Nanobody design against ribosomal protein uS8

The target is the bacterial small ribosomal subunit protein uS8: MPMTDPIADLLVRIQSGSHRGFEKIDVPASRMKVGLVRILKAEGFIANYKVMEDARKHPSIRIYLKYAGVRQEVIQGVRRISKPGLRIYRPYGAFSKRGDAGAVTIVSTPKGLLTDRQAFQAKVGGELLCQVW

The starting nanobody, numbered sequentially rather than by an antibody scheme: EVQLVESGGGLVQAGGFLRLSCELRGSTSIFYVDAWFRQAPGKEREFVAGMGDSTYYAEFVKGRFTISRDNAKSTVYLQMSSLKPEDTAIYFCARLDNGYLNVIYGDYDYWGRGTQVTVSS

Modelled complex:
């Protein structure tokens, strides 16, 4: 069966790898996934990432997972909000300037792929893709 | 290691046209985004046009500008027409190395030095 939700797959792989204590994971690359991973690094949920080729010469993202200490994963949870059968949209007023405590919601907007705090500052609403804490 | 060099700015009469060029020197990932921003005196830098998998234009453009790319020359263009005095600004090209197109100038990784566009009435 082909991949039906590439964003959900990415989140599950990150969470699973973090829970297992892996140093890094490799996932198939796409512009959306790279955009999400870039935000996760900027928000401090992963240590780093690199876009590279896998063994079959296909684009891949190597994601370096982040830990606060021995067996202390930084990512506590992930949630896919919108999905193909049920898209979730919110106006910018539904976001807060300070955000939720420790959580980041990633929003697809007419002004780009933004965090909830960025969407609030840009005064733009959009589709809620996922949340990470 | 990555350099962006703008050219093509200058003085033009209202209603005129210019083509700005931005040559990329160096290499970046295949998931780059190219964009043009501008900054008028006393104003904040603002998004003009961007190109990733698709193109996006700021609302004030209203069909007057077109972003394009020539991969053989590693060059991004901004074709500007129906220019107005309000378009007077320094125009910057920018590249976001790995990401998704957006209007937030702070997210872009590499910047040119800018090229002045002055539109006289």
């Amino acid at each position: 069966m082909p991949m039906t939700d590439p964003i959900a797959d990415l989140l599950v792989r990150i969470q699973s790898g973090s829970h297992r204590g892996f140093e890094k994971i490799d996932v198939p690359a796409s512009r959306m996934k790279v955009g999400l991973v870039r935000i996760l690094k900027a928000e401090g949920f992963i240590a780093n990432y690199k876009v590279m080729e896998d063994a079959r010469k296909h684009p891949s993202i190597r994601i370096y997972l982040k830990y606060a200490g021995v067996r202390q994963e930084v990512i506590q949870g992930v949630r896919r909000i919108s999905k193909p059968g049920l898209r979730i949209y919110r106006p910018y007023g539904a976001f807060s300037k300070r955000g939720d405590a420790g959580a980041v919601t990633i929003v697809s907007t007419p002004k780009g792929l933004l965090t909830d705090r960025q969407a609030f500052q840009a005064k733009v609403g959009g589709e809620l893709l996922c949340q990470v804490w | 290691e990555v350099q962006l060099v703008e050219s093509g700015g200058g003085l033009v009469q209202a209603g005129g046209f210019l083509r700005l060029s931005c040559e990329l020197r160096g290499s970046t990932s295949i998931f780059y985004v190219d964009a043009w921003f501008r900054q008028a005196p006393g104003k904040e830098r603002e998004f003009v046009a961007g190109m990733g998998d698709s193109t996006y234009y700021a609302e004030f453009v209203k069909g007057r500008f077109t972003i394009s790319r020539d991969n053989a020359k590693s060059t991004v263009y901004l074709q500007m027409s129906s220019l107005k005095p309000e378009d007077t600004a320094i125009y910057f090209c920018a590249r976001l190395d790995n990401g998704y197109l957006n209007v937030i100038y702070g997210d872009y990784d590499y910047w040119g030095r800018g090229t002045q566009v002055t539109v006289s009435s």

All structures and outcomes here are computed predictions, untested by experiment.

Computationally, the binder carrying p.Phe31Asp + p.Leu96Gln binds far less well than the starting design, which remains the incumbent. Phe31, in CDR1, lies against target Ala29, Ser30, Arg31, Val34, Val51 and Pro59, while Leu96, in CDR3, rests on target Arg38. The mutant cannot be placed reliably. Both edits replace nonpolar contacts with polar groups, so either could be responsible.

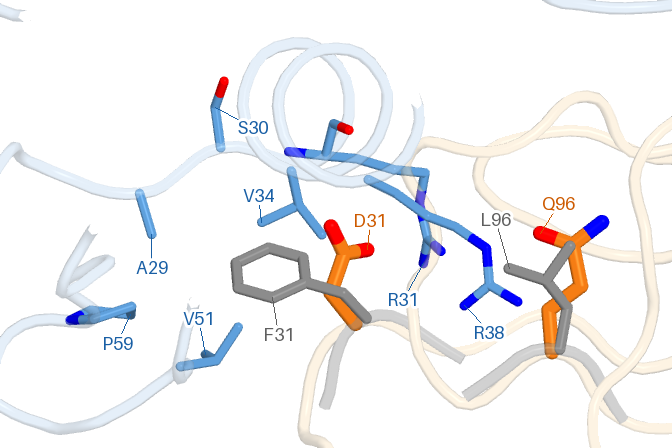
The edits p.Phe31Asp + p.Leu96Gln laid onto the earlier pose by target Arg31, Val34 and Arg38, with old side chains gray, new ones orange and target residues blue. The close-ups each come from a single predicted structure, whose polar contacts are dashed; the discussion ignores those that don't recur across predictions.

The mutant p.Tyr100Leu + p.Asn102Leu is predicted to be strongly affinity-reducing. In the incumbent's CDR3, Tyr100 covers target Arg31, Met32 and Leu113, and Asn102 grazes target Lys111 to Leu113. No dependable binding mode emerges. Leucine may be a poor substitute for the broad aromatic ring, but the edits are not separated.

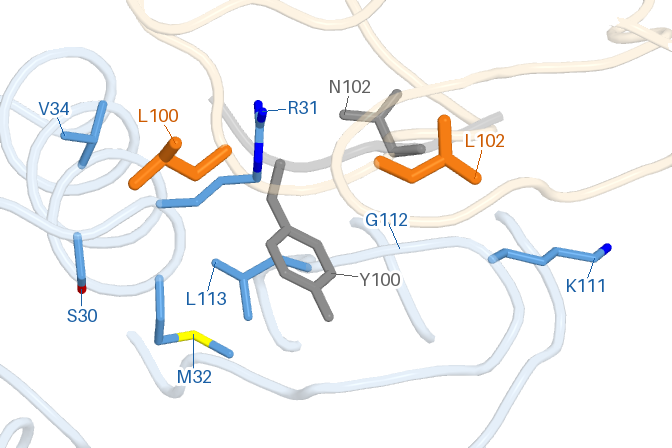
The edits p.Tyr100Leu + p.Asn102Leu laid onto the earlier pose by target Arg31, Met32 and Leu113.

If p.Gly52Lys + p.Tyr100Lys is made, the binder is expected to bind far worse. Gly52, in CDR2, just reaches target Arg31, which the binder's Tyr100 also contacts. The mutant's placement is uncertain, but two new positive charges near an arginine plausibly cause repulsion, and the ring is lost too.

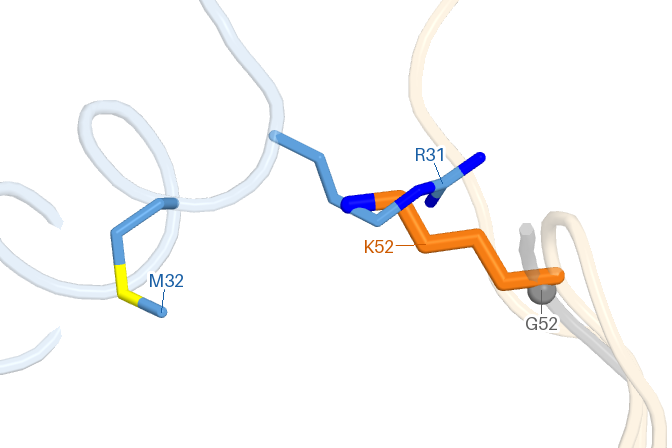
The edit p.Gly52Lys laid onto the earlier pose by target Arg31 and Met32.

In the model, p.Tyr32Pro binds far better and becomes the incumbent. This CDR1 position keeps its backbone hydrogen bond to target Arg31. Nearby, binder Ile30 gains contact with target Val51 and Met52, and binder Asn98 shifts from target Val34 and Tyr49 to Val51. Proline restricts the backbone and may reseat the loop, since it adds no contact itself.

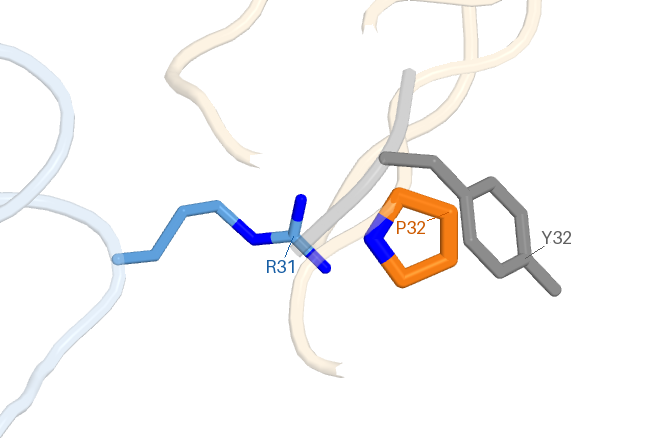
The edit p.Tyr32Pro beside target Arg31.

The mutant p.Pro32Glu + p.Leu96Asp is computed to be strongly affinity-reducing. The original residues meet target Arg31 and Arg38 respectively, so acids might seem suitable, yet no reliable complex results. Opposite charges need the right geometry to repay the cost of shedding water, which these may lack.

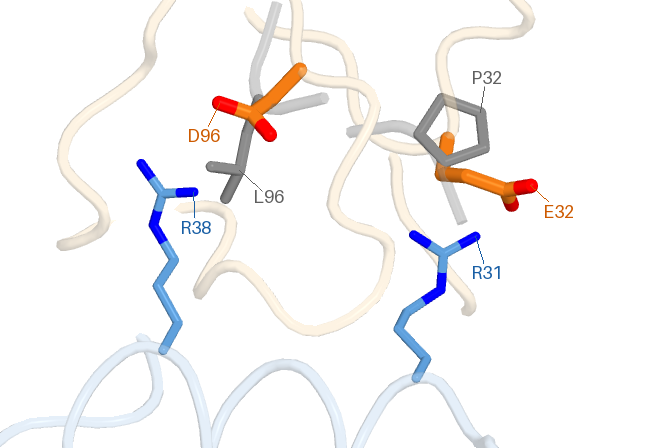
The edits p.Pro32Glu + p.Leu96Asp laid onto the earlier pose by target Arg31 and Arg38.

With p.Tyr56Ile + p.Gly106Glu, the binder is expected to bind better, and both edits are carried forward. CDR2 position 56 moves from target Pro110 to Lys111, whose hydrocarbon stem can suit isoleucine. Position 106, in CDR3, has no consistent target contact before or after. Binder Leu101 gains a backbone-to-backbone hydrogen bond with target Leu113. The credit belongs to the pair.

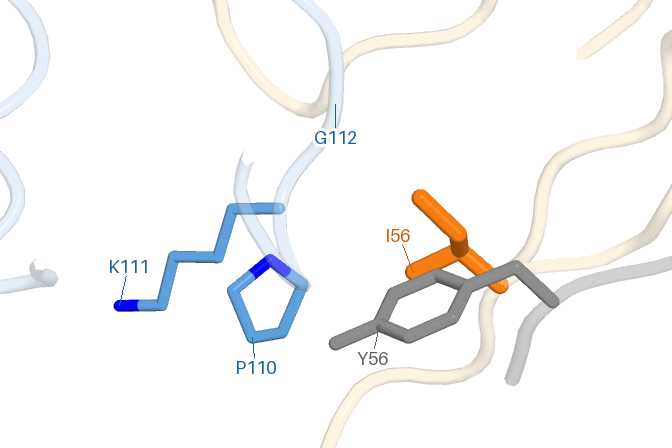
The edit p.Tyr56Ile beside target Pro110, Lys111 and Gly112.

Computationally, p.Asp97Tyr + p.Gly99Asp compares very unfavorably with the incumbent. In CDR3, position 97 loses its backbone hydrogen bond to target Arg38. Asp99 keeps the backbone bond to target Arg31 and forms a salt bridge with Arg38, as does binder Asp107. However, binder Leu96 leaves Arg38, and the backbone bonds from binder Leu101 and Asp107 disappear. The new salt bridges apparently cannot compensate for a disturbed loop.

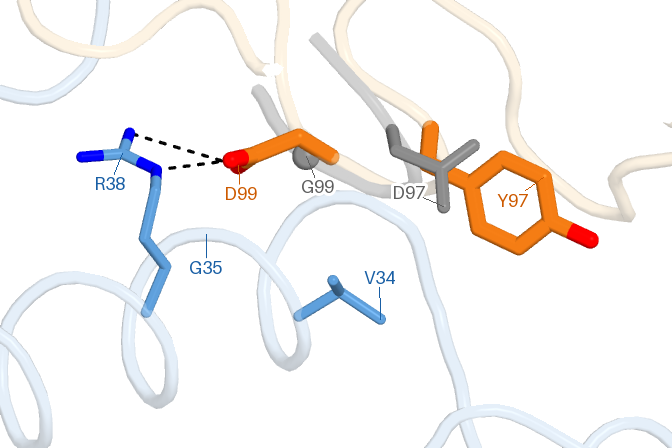
The edits p.Asp97Tyr + p.Gly99Asp beside target Val34, Gly35 and Arg38.

The mutant p.Pro32Tyr + p.Leu96Ile is predicted to be affinity-enhancing and becomes the incumbent. Restored Tyr32 keeps the backbone bond to target Arg31, and Ile96 still lies against target Arg38. Binder Asn98 gains a backbone hydrogen bond to target Tyr49 and binder Asp107 a salt bridge with Arg38, while binder Ile30 leaves target Met52. Branched isoleucine may position CDR3 better, though it is not tested alone. Proline is evidently dispensable in this background.

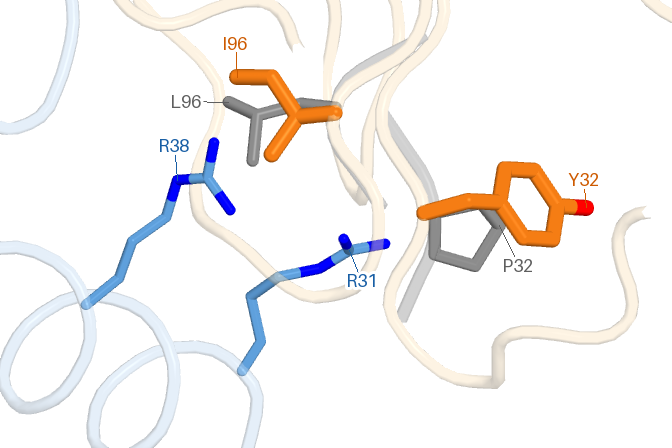
The edits p.Pro32Tyr + p.Leu96Ile beside target Arg31 and Arg38.

If p.Tyr32Met + p.Asp53Gly is made, the binder is expected to bind about equally well, so the incumbent stays. Met32 retains the backbone bond to target Arg31. CDR2 position 53 loses its salt bridge and most of its contact with that arginine, but binder Gly52 gains a backbone bond to it, perhaps compensating. Binder Asp97 loses its bond to target Arg38.

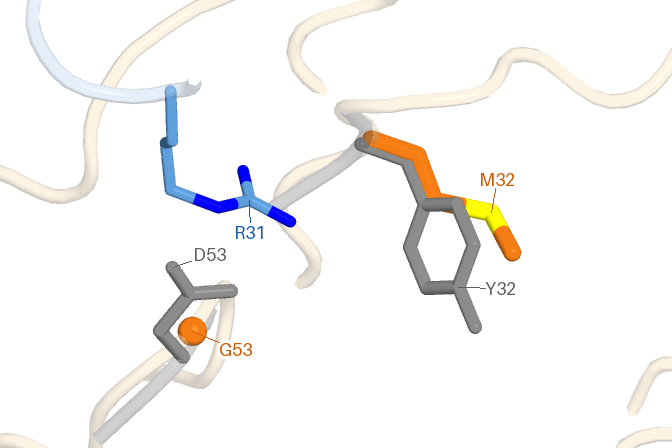
The edits p.Tyr32Met + p.Asp53Gly beside target Arg31.

In the model, p.Phe31Glu + p.Gly99Ser binds far less well than the incumbent. Binder Phe31 and Gly99 both hydrogen-bond to target Arg31 through the backbone, and the mutant finds no trustworthy placement. An acid probably suits the largely nonpolar site of Phe31 poorly, but the serine could also be responsible.

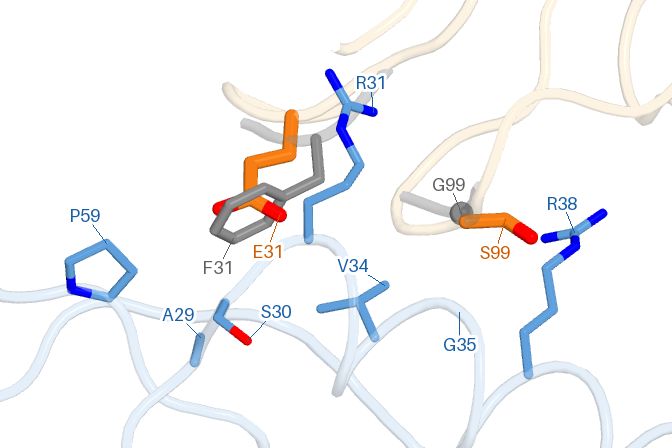
The edits p.Phe31Glu + p.Gly99Ser laid onto the earlier pose by target Arg31, Val34 and Pro59.

The mutant p.Gly52Ser + p.Leu101Ile is computed to be roughly affinity-neutral and is not kept. Ser52, like glycine, only brushes target Arg31, although binder Asp53 loses its close packing there. Ile101 preserves the bond to target Leu113, understandably, since it joins two backbones.

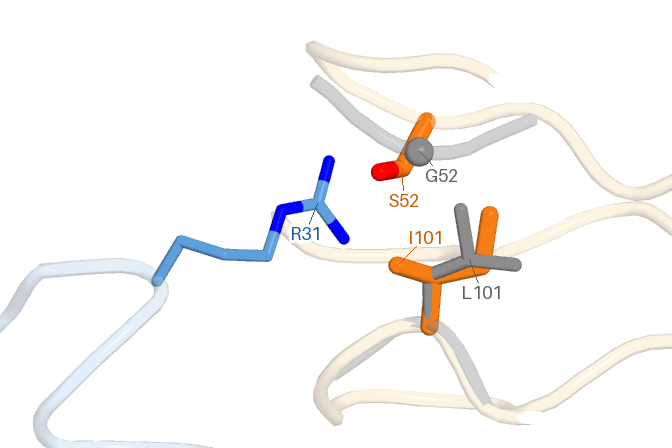
The edits p.Gly52Ser + p.Leu101Ile beside target Arg31.

With p.Val33Asp, the binder is expected to bind worse. This CDR1 position goes from a glancing contact with target Arg31 to a salt bridge, and binder Ile30 regains target Met52. But binder Phe31 and Gly99 both lose their backbone bonds to Arg31. The acid may draw the arginine away from more valuable partners.

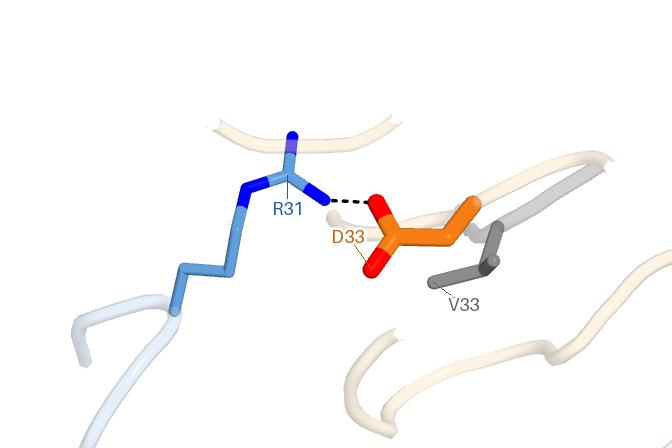
The edit p.Val33Asp beside target Arg31.

Computationally, the binder carrying p.Ile30Phe binds comparably to the incumbent, which stays. In CDR1, isoleucine contacts target Val51, whereas the ring also reaches target Met52, Glu53 and Pro59. The contacts do not explain why this wider coverage brings no clear gain.

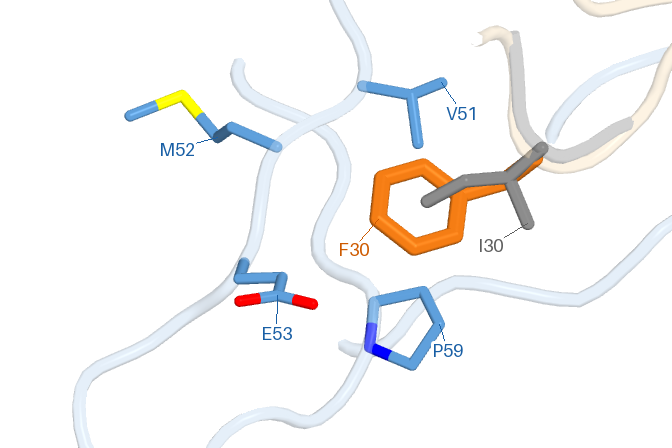
The edit p.Ile30Phe beside target Val51, Met52, Glu53 and Pro59.

The mutant p.Asp53Asn + p.Asn98Gly is predicted to be strongly affinity-reducing. Asn53 still touches target Arg31 but forms no salt bridge. Gly98 gives up the bond to target Tyr49 and the contact with target Val51. Binder Ile30 also leaves Val51, and binder Asp97 loses its bond to target Arg38. Since losing the Asp53 charge is tolerated in another pairing, suspicion falls on the glycine, which may loosen CDR3, though this is unproven.

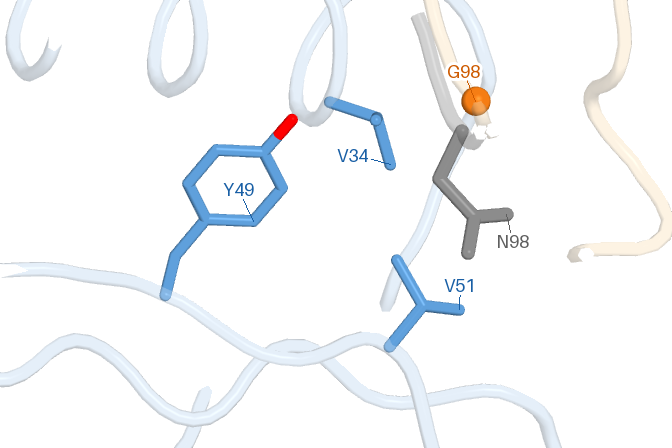
The edit p.Asn98Gly beside target Val34, Tyr49 and Val51.

If p.Ile56Val + p.Gly99Pro is made, the binder is expected to bind far worse. The edits shorten the side chain resting on target Lys111 and constrain a backbone that bonds to target Arg31. No credible complex is obtained. Proline is the more drastic change and the likelier cause.

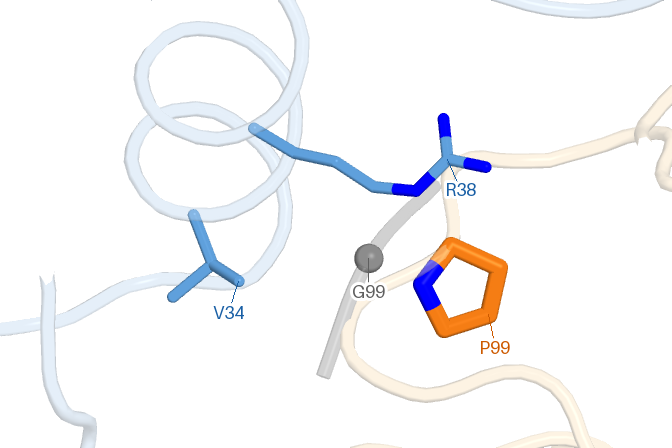
The edit p.Gly99Pro laid onto the earlier pose by target Val34 and Arg38.

In the model, p.Tyr100Trp + p.Asn102Tyr compares very unfavorably with the incumbent. Trp100 keeps the contacts with target Arg31, Met32 and Leu113 and adds Gly112, while Tyr102 extends from target Gly112 to Leu113. Yet binder Ile56 leaves target Lys111, and binder Asp97 and Asn98 lose their bonds to target Arg38 and Tyr49. The extra bulk may displace the binder.

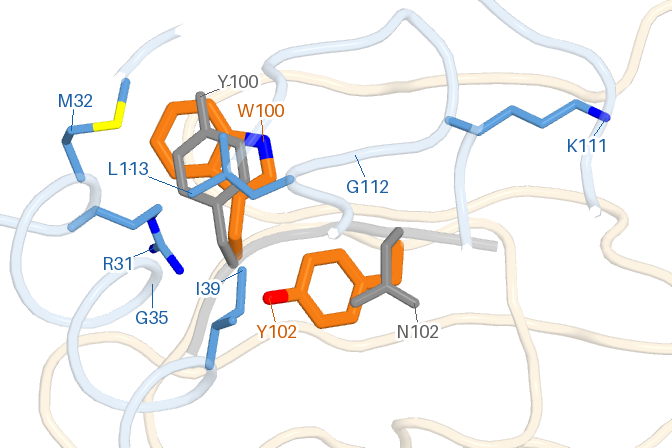
The edits p.Tyr100Trp + p.Asn102Tyr beside target Arg31, Met32, Gly112 and Leu113.

The mutant p.Gly99Ser is computed to be strongly affinity-reducing. Its backbone bond to target Arg31 survives, but binder Asp107 loses its salt bridge with target Arg38. This edit stands alone, and the mutants with aspartate or proline here also fare badly. The loop probably needs glycine's small size or backbone freedom against the target helix.

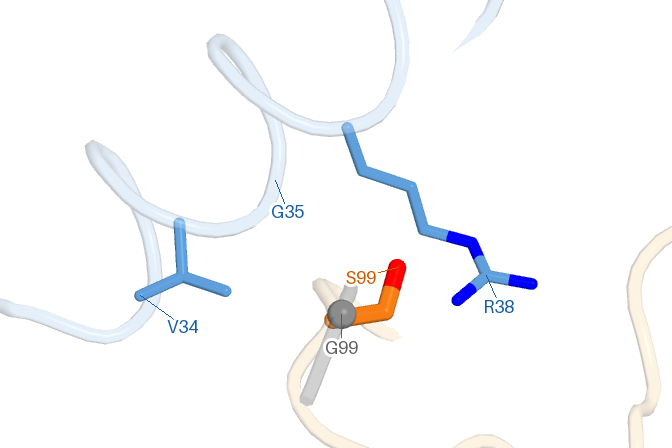
The edit p.Gly99Ser beside target Val34, Gly35 and Arg38.

The best design carries p.Tyr56Ile + p.Leu96Ile + p.Gly106Glu, with Tyr32 restored. It has a confidently modelled interface and is predicted to bind far better than the starting nanobody.

Its sequence is: EVQLVESGGGLVQAGGFLRLSCELRGSTSIFYVDAWFRQAPGKEREFVAGMGDSTIYAEFVKGRFTISRDNAKSTVYLQMSSLKPEDTAIYFCARIDNGYLNVIYEDYDYWGRGTQVTVSS

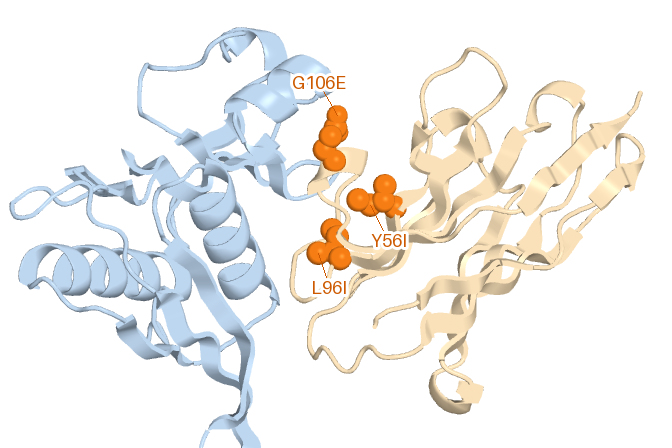
The final complex, with the target pale blue, the binder pale orange and side chains that differ from the start as orange spheres.

The predictions favor a binder organized around two target arginines. Target Arg31 takes backbone hydrogen bonds from binder positions 31, 32 and 99, plus a replaceable salt bridge with Asp53. Target Arg38 takes a branched nonpolar side chain at binder position 96, backbone bonds from Asp97 and Asp107, and salt bridges with Asp107 and Asp109. Around them, the favored binder has phenylalanine at 31 over target Val34, Val51 and Pro59, asparagine at 98 by target Tyr49, and tyrosine at 100 over target Met32 and Leu113, although the evidence for these comes from paired edits. Binder positions 101 and 103 pair with the backbone of target Leu113 and Lys111, flanked by isoleucines at 56 and 104.

Glycine at binder position 99 is the clearest predicted requirement, while positions 30, 32 and 101 allow some variety. The predictions disfavor lysines near target Arg31, acids replacing the binder's nonpolar contacts, and enlarging binder positions 100 and 102 together. An added salt bridge or a wider contact is no predicted gain when it comes at the cost of existing backbone hydrogen bonds.